A phenylalanine near the start of the target chain stood out at this site, its ring resting against both the loops and the framework of a nanobody. The target was a DUF2624 domain-containing protein from Caldibacillus debilis, possibly just one domain of it, and the binder was that 122-residue nanobody (VHH). All structures and binding changes described here were a computational model's predictions, not observations.

Target sequence: MGFLENLIQMKLKTATGKDVMKISRAFELGINEAAAEKIAAYLRKNPVNILNHSDRLKLVKEISRIAGEQPAKKIYRILSELTR

Starting nanobody: QVQLQESGGGLVQAGGSLRLSCAASGNISSIYAMGWYRQAPGKEREFVAGIFLGDLTAYADSVKGRFTISRDNAKNTVYLQMNSLKPEDTAVYYCAVGLSRNLSRSGENEYWGQGTQVTVSS

In silico complex, binder last:
Amino acid sequence: MGFLENLIQMKLKTATGKDVMKISRAFELGINEAAAEKIAAYLRKNPVNILNHSDRLKLVKEISRIAGEQPAKKIYRILSELTR
Amino acid sequence: QVQLQESGGGLVQAGGSLRLSCAASGNISSIYAMGWYRQAPGKEREFVAGIFLGDLTAYADSVKGRFTISRDNAKNTVYLQMNSLKPEDTAVYYCAVGLSRNLSRSGENEYWGQGTQVTVSS
Repeated sequence: MGFLENLIQMKLKTATGKDVMKISRAFELGINEAAAEKIAAYLRKNPVNILNHSDRLKLVKEISRIAGEQPAKKIYRILSELTR
Repeated sequence: QVQLQESGGGLVQAGGSLRLSCAASGNISSIYAMGWYRQAPGKEREFVAGIFLGDLTAYADSVKGRFTISRDNAKNTVYLQMNSLKPEDTAVYYCAVGLSRNLSRSGENEYWGQGTQVTVSS
């Protein structure tokens, strides 16, 4: 597992709403604070391996449910670029 | 193609502080992550702290609350402020950077410094 992968995986296990808001601002996702907290709670309860395509799809589907289709599409693009 | 210059190590008494620096140069346009690992004699290299994507930070449990990682984006330099040092923090500290745009090619897009010795006396 590479250095960047390791950092991402460690952060996903301890994600907070503030972490999600940082990502939302950095990538202009438009995720509100309430949605960010729900996404963070999902990540803490549902371990995600970003190298596993099925895990990425489950995460994107949940983001779509919580925060809408447009943020989910942007996250899918980001994850696809990281794992291509 | 990336050069890493570490500095700031040394000998310090328990309870003291040190600040490590690692400056990246060369083909640095795609650096996505910077951070620190350490290796004590007879032990495996372990993660200490990292900073990445939108200034997200992560710390090993053994250093959380005592160490702070930060980055100067203009200088492509990462810092590790180490406070309340303990003898068990004694190790060679390695700077690492990740350049990968593709996580599946990890290891081919990582660069490591030569290491800087940190020694904490009791």

Residues were numbered sequentially along each chain, not by an antibody scheme. That phenylalanine was the target's Phe3, in a helical stretch that also presented Leu4, Leu7, Ile8 and Lys11. Each round made one or two swaps in the baseline, the best nanobody so far, and was judged against it.

## Round 1: Gly35→Ala and Ala96→Phe

Gly35 in CDR1 grazed the target's Phe3, while Ala96 in CDR3 packed against it. Together the swaps were computed to be about neutral, so the baseline stayed.

Phe96 still packed on target Phe3, and Ala35 made no steady contact. Elsewhere, binder Ser104 gained a hydrogen bond to the backbone of target Arg84, while binder Glu110 lost one to the backbone of Phe3. The larger ring seemed to fit without offering a net gain.

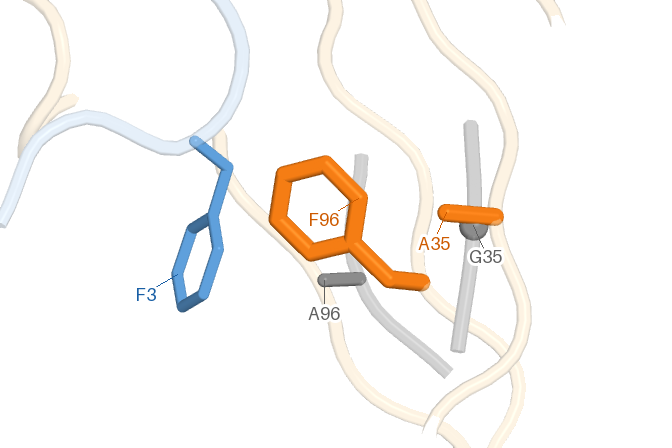
Ala96→Phe and Gly35→Ala beside target Phe3, with old side chains gray, new ones orange and target residues blue. Throughout, dashed lines are the polar contacts of just the one model drawn; the text follows the consensus of the predictions, so the two can differ.

## Round 2: Gly50→Asp

Gly50 in CDR2 made only light contact with target Leu7. With aspartate there, the nanobody was far less likely to bind, by the model.

No reliable pose emerged. Glycine has no side chain, so the swap probably crowded a tight space, and it also put a charge beside a hydrophobic surface.

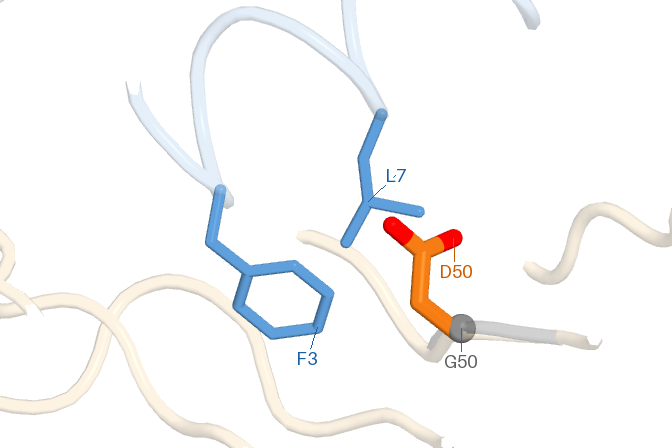
Gly50→Asp overlaid on the earlier design's pose, with target Phe3 and Leu7.

## Round 3: Arg101→Pro

Arg101 in CDR3 brushed the target's Glu81 and Leu82. Proline was predicted to leave the stability of the complex about the same, and was not kept.

Pro101 grazed target Leu4 and Leu82, and binder Leu103 stopped packing on Leu82. The arginine apparently contributed little in this pose.

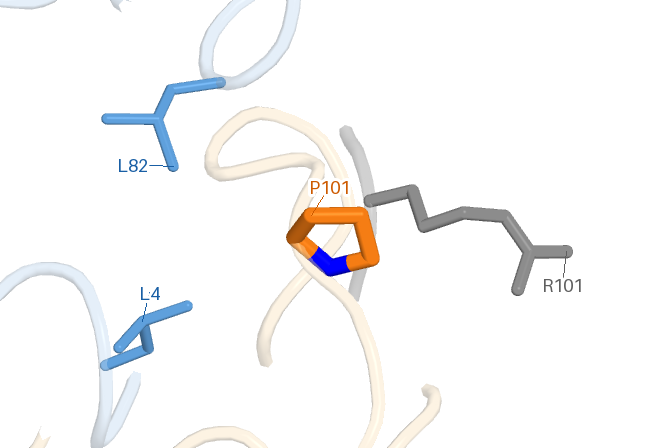
Arg101→Pro with target Leu4 and Leu82.

## Round 4: Gly35→Lys

This swap put a long, charged side chain on the glycine that skimmed target Phe3. It was computed to be strongly unfavorable.

The model could not place the variant with confidence. Alanine had been tolerated here in round 1, but lysine likely needed more room and more water than the space next to Phe3 allowed.

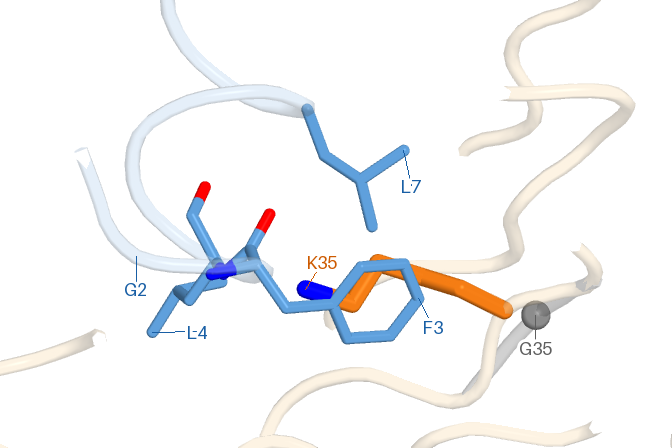
Gly35→Lys superimposed on the earlier pose, with target Gly2, Phe3, Leu4 and Leu7.

## Round 5: Gly54→Arg and Ser104→Asp

Neither Gly54 in CDR2 nor Ser104 in CDR3 had a steady contact with the target. The pair was predicted to destabilize the complex severely.

The binding pose became uncertain, and the old contacts did not explain why. A change in loop shape was possible, but neither swap could be singled out.

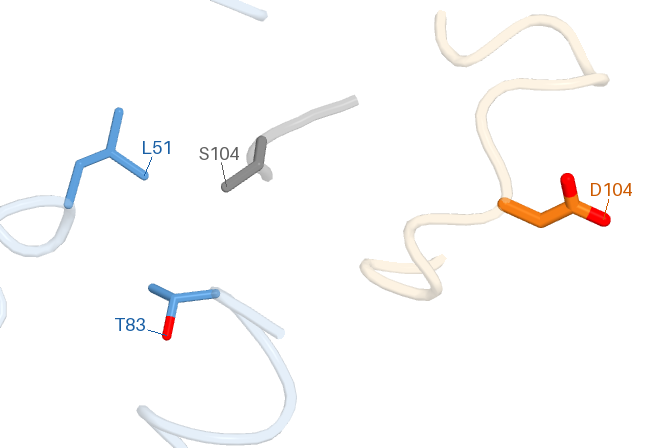
Ser104→Asp set on the earlier pose, near target Leu51 and Thr83.

## Round 6: Phe52→Leu and Leu56→Tyr

Both positions lay in CDR2. Phe52 packed on target Leu4, Leu7, Ile8 and Lys11, and Leu56 on target Asp19, Lys22 and Ile23. By the model, the double variant was much less likely to bind.

It had no dependable pose. Shrinking one well-packed side chain while enlarging another may have spoiled the fit at either place, or both.

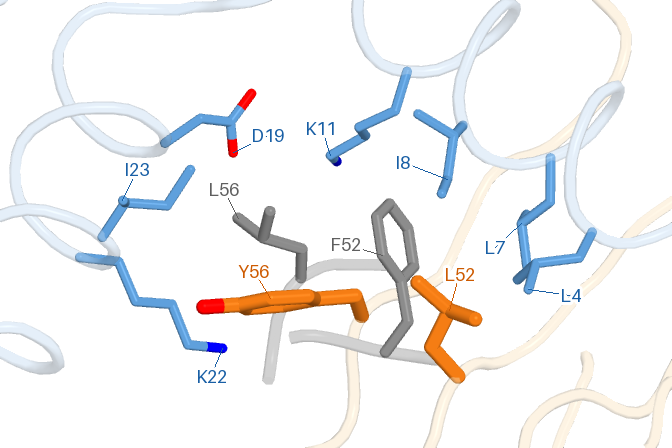
Phe52→Leu and Leu56→Tyr with target Leu4, Leu7, Ile8, Lys11, Asp19, Lys22 and Ile23.

## Round 7: Phe52→Arg

Here the only swap was at the ring lying on target Leu4, Leu7, Ile8 and Lys11. Arginine was computed to be highly unfavorable.

The model settled on no clear arrangement. A positive charge probably suited neither the hydrophobic patch nor the neighboring target Lys11.

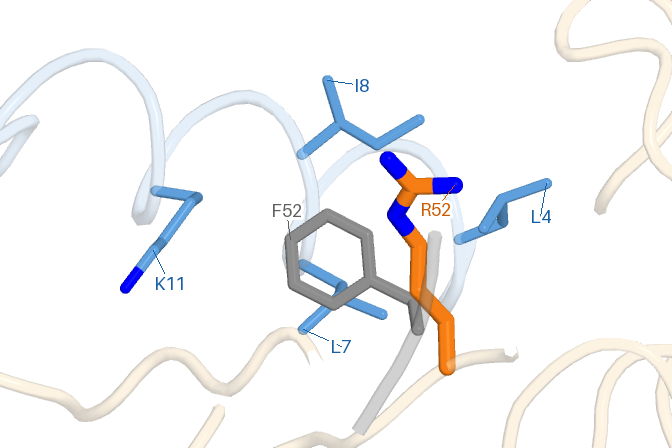
Phe52→Arg with target Leu4, Leu7, Ile8 and Lys11.

## Round 8: Tyr32→Leu and Phe52→Tyr

Tyr32 in CDR1 just reached target Leu4, while Phe52 covered the patch from Leu4 to Lys11. These swaps were predicted to destabilize the complex, though less severely than arginine at 52 had.

The pose was again unresolved. A hydroxyl at 52 may have been awkward to bury, or the ring at 32 may have been missed; the pairing left this open.

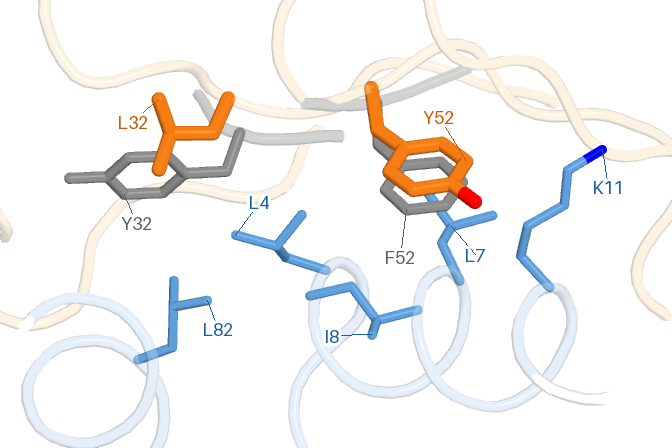
Phe52→Tyr and Tyr32→Leu with target Leu4, Leu7, Ile8, Lys11 and Leu82.

## Round 9: Gly50→Val

The glycine bordering target Leu7 now received a branched, hydrophobic side chain. The model rated this variant far less likely to bind.

No trustworthy pose was found. Since uncharged valine fared badly just as aspartate had, lack of space was the simpler explanation for both.

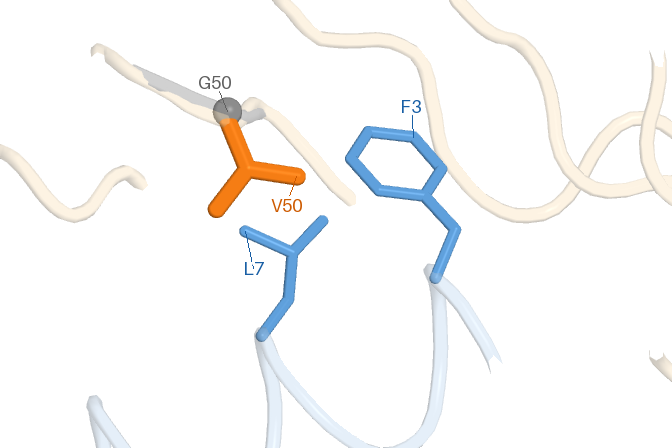
Gly50→Val overlaid on the earlier pose, with target Phe3 and Leu7.

## Round 10: Phe52→Trp and Leu103→His

Phe52 lay on the hydrophobic face of the target helix. Leu103 in CDR3 packed on target Leu4, Glu5 and Leu82, and formed a backbone-to-backbone hydrogen bond with Leu82. The combination was computed to be unfavorable.

The variant's placement was uncertain. Tryptophan may have been too bulky, or histidine too polar for a spot between the target's leucines.

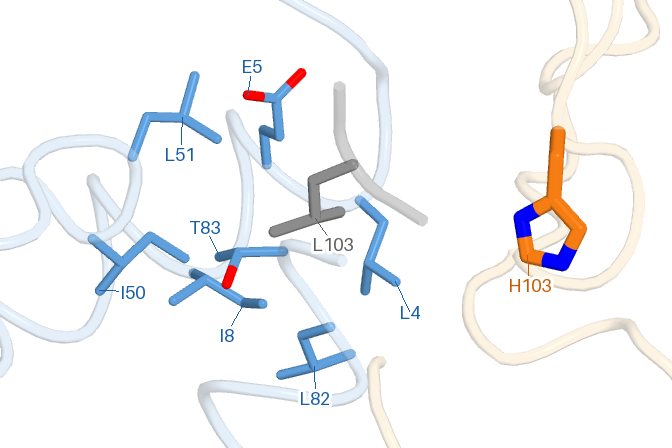
Leu103→His placed on the earlier pose, with target residues including Leu4, Glu5, Ile8 and Leu82.

## Round 11: Gly35→Ala and Thr57→Met

Gly35 lightly touched target Phe3, and Thr57 in CDR2 hydrogen-bonded through its backbone to target Lys11. The variant was about as likely to bind as the baseline, by the model, and was not adopted.

Ala35 now packed on Phe3, and Met57 kept the hydrogen bond. A bond made by the backbone can survive a change of side chain, which probably explained the tolerance at 57.

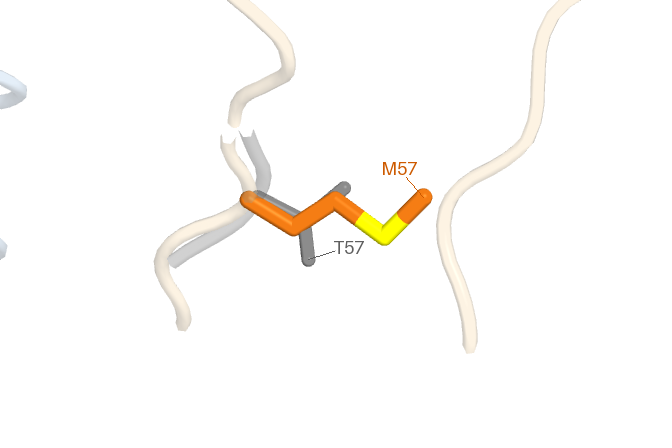
Thr57→Met, with no target residue near enough to be drawn.

## Round 12: Gly35→Thr and Phe52→Arg

Gly35 sat at the edge of target Phe3, and Phe52 rested on target Leu4, Leu7, Ile8 and Lys11. A large destabilization of the complex was predicted.

There was no credible pose. Arginine at 52 had done comparable harm alone, so this round said little about threonine at 35.

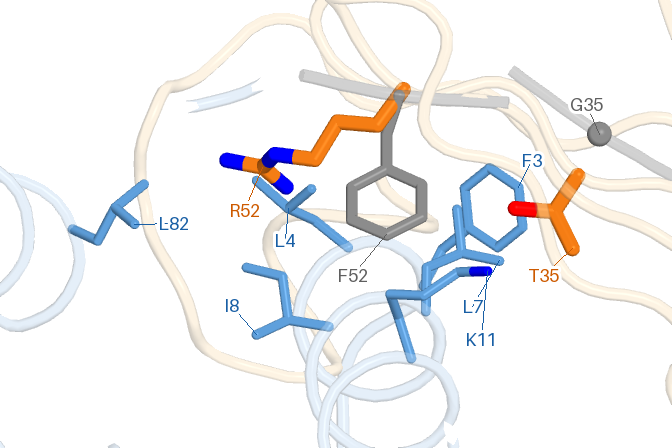
Phe52→Arg and Gly35→Thr on the earlier pose, with target residues including Phe3, Leu4, Leu7 and Lys11.

## Round 13: Tyr32→Phe

This swap removed the hydroxyl from Tyr32, which had only glancing contact with target Leu4. It was computed to be favorable, and the variant became the baseline.

Phe32 packed properly on Leu4. Without a polar group that prefers water or a hydrogen-bond partner, the ring could presumably settle closer to the leucine.

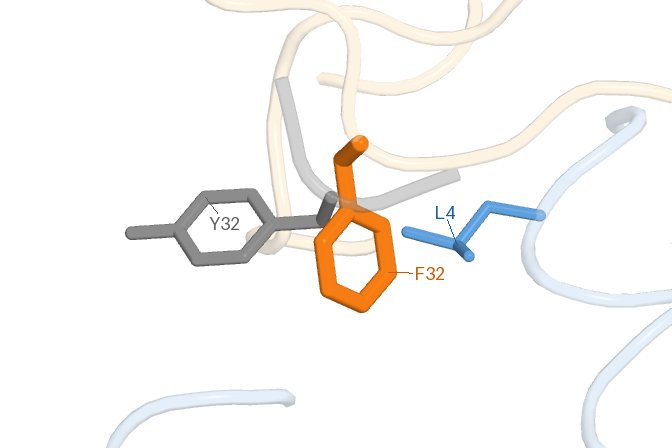
Tyr32→Phe beside target Leu4.

## Round 14: Phe52→Trp

In the baseline carrying Phe32, Phe52 packed on target Leu7 and Lys11. Tryptophan, now tried alone, made the nanobody less likely to bind, by the model.

Trp52 packed on the same residues, so the contacts did not account for the loss. The larger ring may simply have fitted less comfortably.

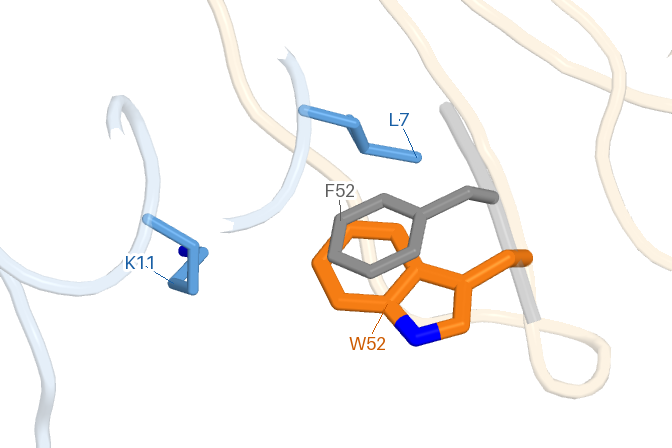
Phe52→Trp against target Leu7 and Lys11.

## Round 15: Ser100→Ala

Ser100 in CDR3 was in marginal contact with target Leu4. The computed effect of alanine was about neutral, and serine stayed.

Ala100 touched Leu4 just as lightly, suggesting that the serine hydroxyl mattered little to the interface.

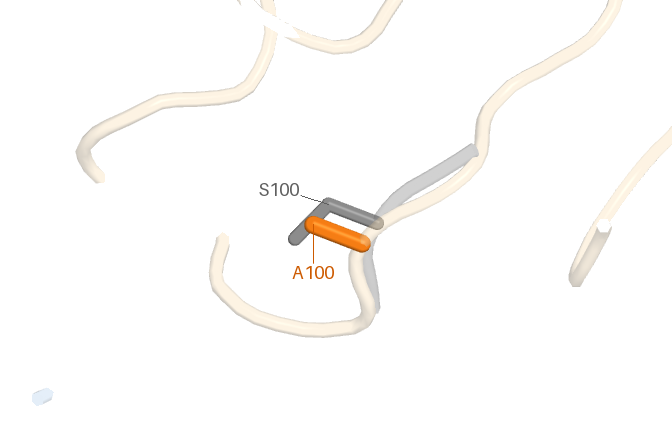
Ser100→Ala, with no target residue within drawing range.

## Round 16: Gly50→Tyr and Thr57→Tyr

Gly50 skimmed target Leu7, and the backbone of Thr57 bonded to target Lys11. The two tyrosines were predicted to destabilize the complex greatly.

The model gave no firm pose. Crowding at 50 was the likelier cause, given the results with aspartate and valine, although a contribution from Tyr57 could not be excluded.

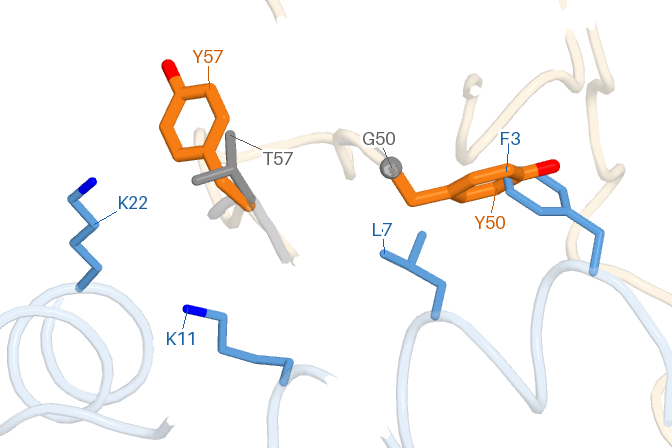
Gly50→Tyr and Thr57→Tyr overlaid on the earlier pose, with target Phe3, Leu7, Lys11 and Lys22.

## Round 17: Phe52→Asp

A short, acidic side chain replaced the ring that packed on target Leu7 and Lys11. This was computed to be very unfavorable.

Asp52 merely grazed Leu7 and made no salt bridge with Lys11. Binder Leu56 gained packing on target Lys11 and binder Leu103 on target Ile50, while binder Asp55 lost its packing on target Lys22. With both charges faring badly at 52, the target seemed to need hydrophobic cover there, even beside a lysine.

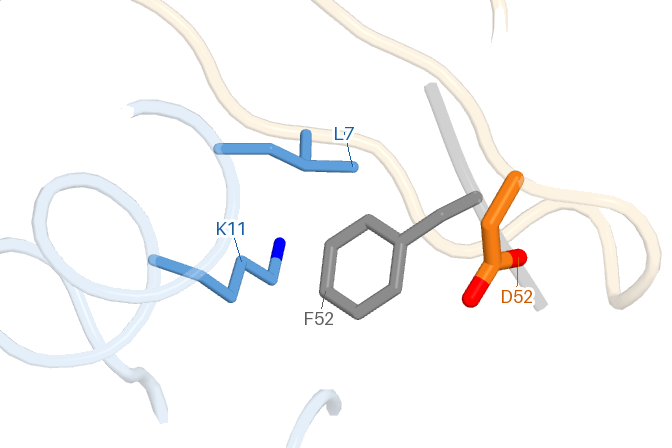
Phe52→Asp with target Leu7 and Lys11.

## Round 18: Leu53→Gly and Gly98→Gln

Leu53 in CDR2 brushed target Ile23, and Gly98 in CDR3 brushed target Phe3. The pair was predicted to stabilize the complex strongly, and both swaps were kept.

Gln98 packed on target Leu4, and Gly53 lightly touched target Ala26. Binder Phe32 gained packing on target Ala26 and Phe27, and binder Phe52 regained target Leu4. Binder Ala58 lost its packing on target Met10, and binder Leu103 lost both its packing on target Leu51 and its backbone bond to target Leu82. Removing the leucine may have let the rings settle closer while glutamine filled space beside Leu4, but neither swap was tested alone.

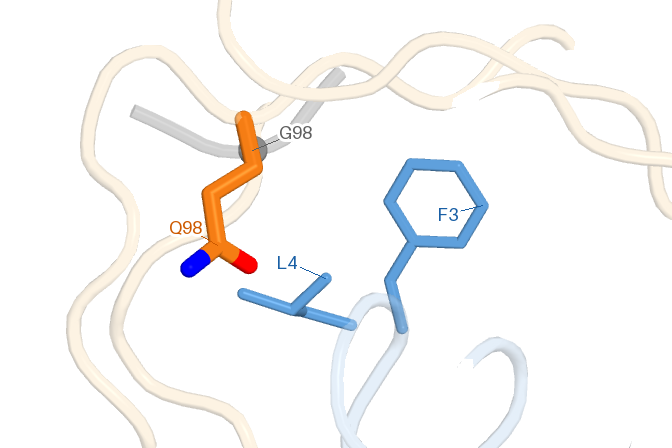
Gly98→Gln with target Phe3 and Leu4, the old binder overlaid on the new pose.

## The resulting design and the target's preferences

The best design overall came from round 18 and carried Tyr32→Phe, Leu53→Gly and Gly98→Gln. By the model, it was far more likely to bind than the starting nanobody, and its interface was predicted with confidence.

Final nanobody: QVQLQESGGGLVQAGGSLRLSCAASGNISSIFAMGWYRQAPGKEREFVAGIFGGDLTAYADSVKGRFTISRDNAKNTVYLQMNSLKPEDTAVYYCAVQLSRNLSRSGENEYWGQGTQVTVSS

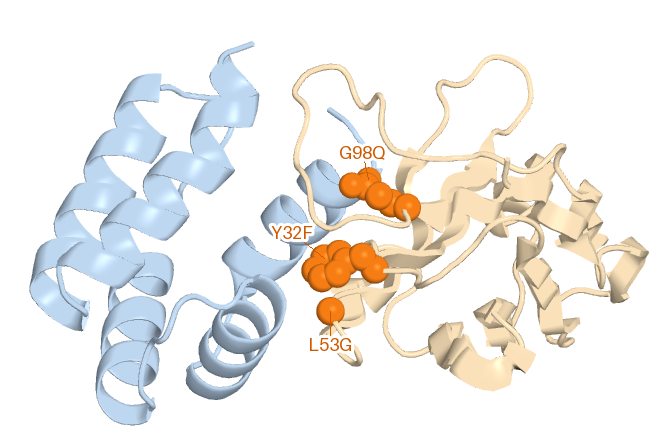
The whole final complex, with the target pale blue, the binder pale orange and side chains that differ from the start as orange spheres.

The predictions favored close, mostly nonpolar packing on the target's first helix. Target Phe3 was surrounded by binder Ala33, Tyr37, Ala96 and Glu110, and binder Phe47 covered target Leu7 and Met10. Phenylalanine was preferred at binder position 32, against target Leu4, Ala26 and Phe27, and at 52, against target Leu4, Leu7, Ile8 and Lys11. Glycine at 53 and glutamine at 98 were favored as a pair. Binder Leu56 and Leu103 extended the packing toward target Ile23 and Leu82, respectively, though neither was varied alone.

Polar contacts completed the modelled interface. Binder Tyr37 hydrogen-bonded to target Asn6, and the backbone of binder Thr57 to target Lys11. Binder Asp55 and Arg101 formed salt bridges with target Lys22 and Glu28, respectively. Binder Arg105 bonded to the backbone of target Leu51 and Leu82, but lay close to the like-charged target Arg56.

The predictions argued against a charge or a larger ring at binder position 52, against replacing Gly50, and against lysine at 35, where glycine or alanine fitted. Above all, they favored phenylalanine rings on the target's hydrophobic patches and very small residues where the binder passed close to Phe3 and Leu7.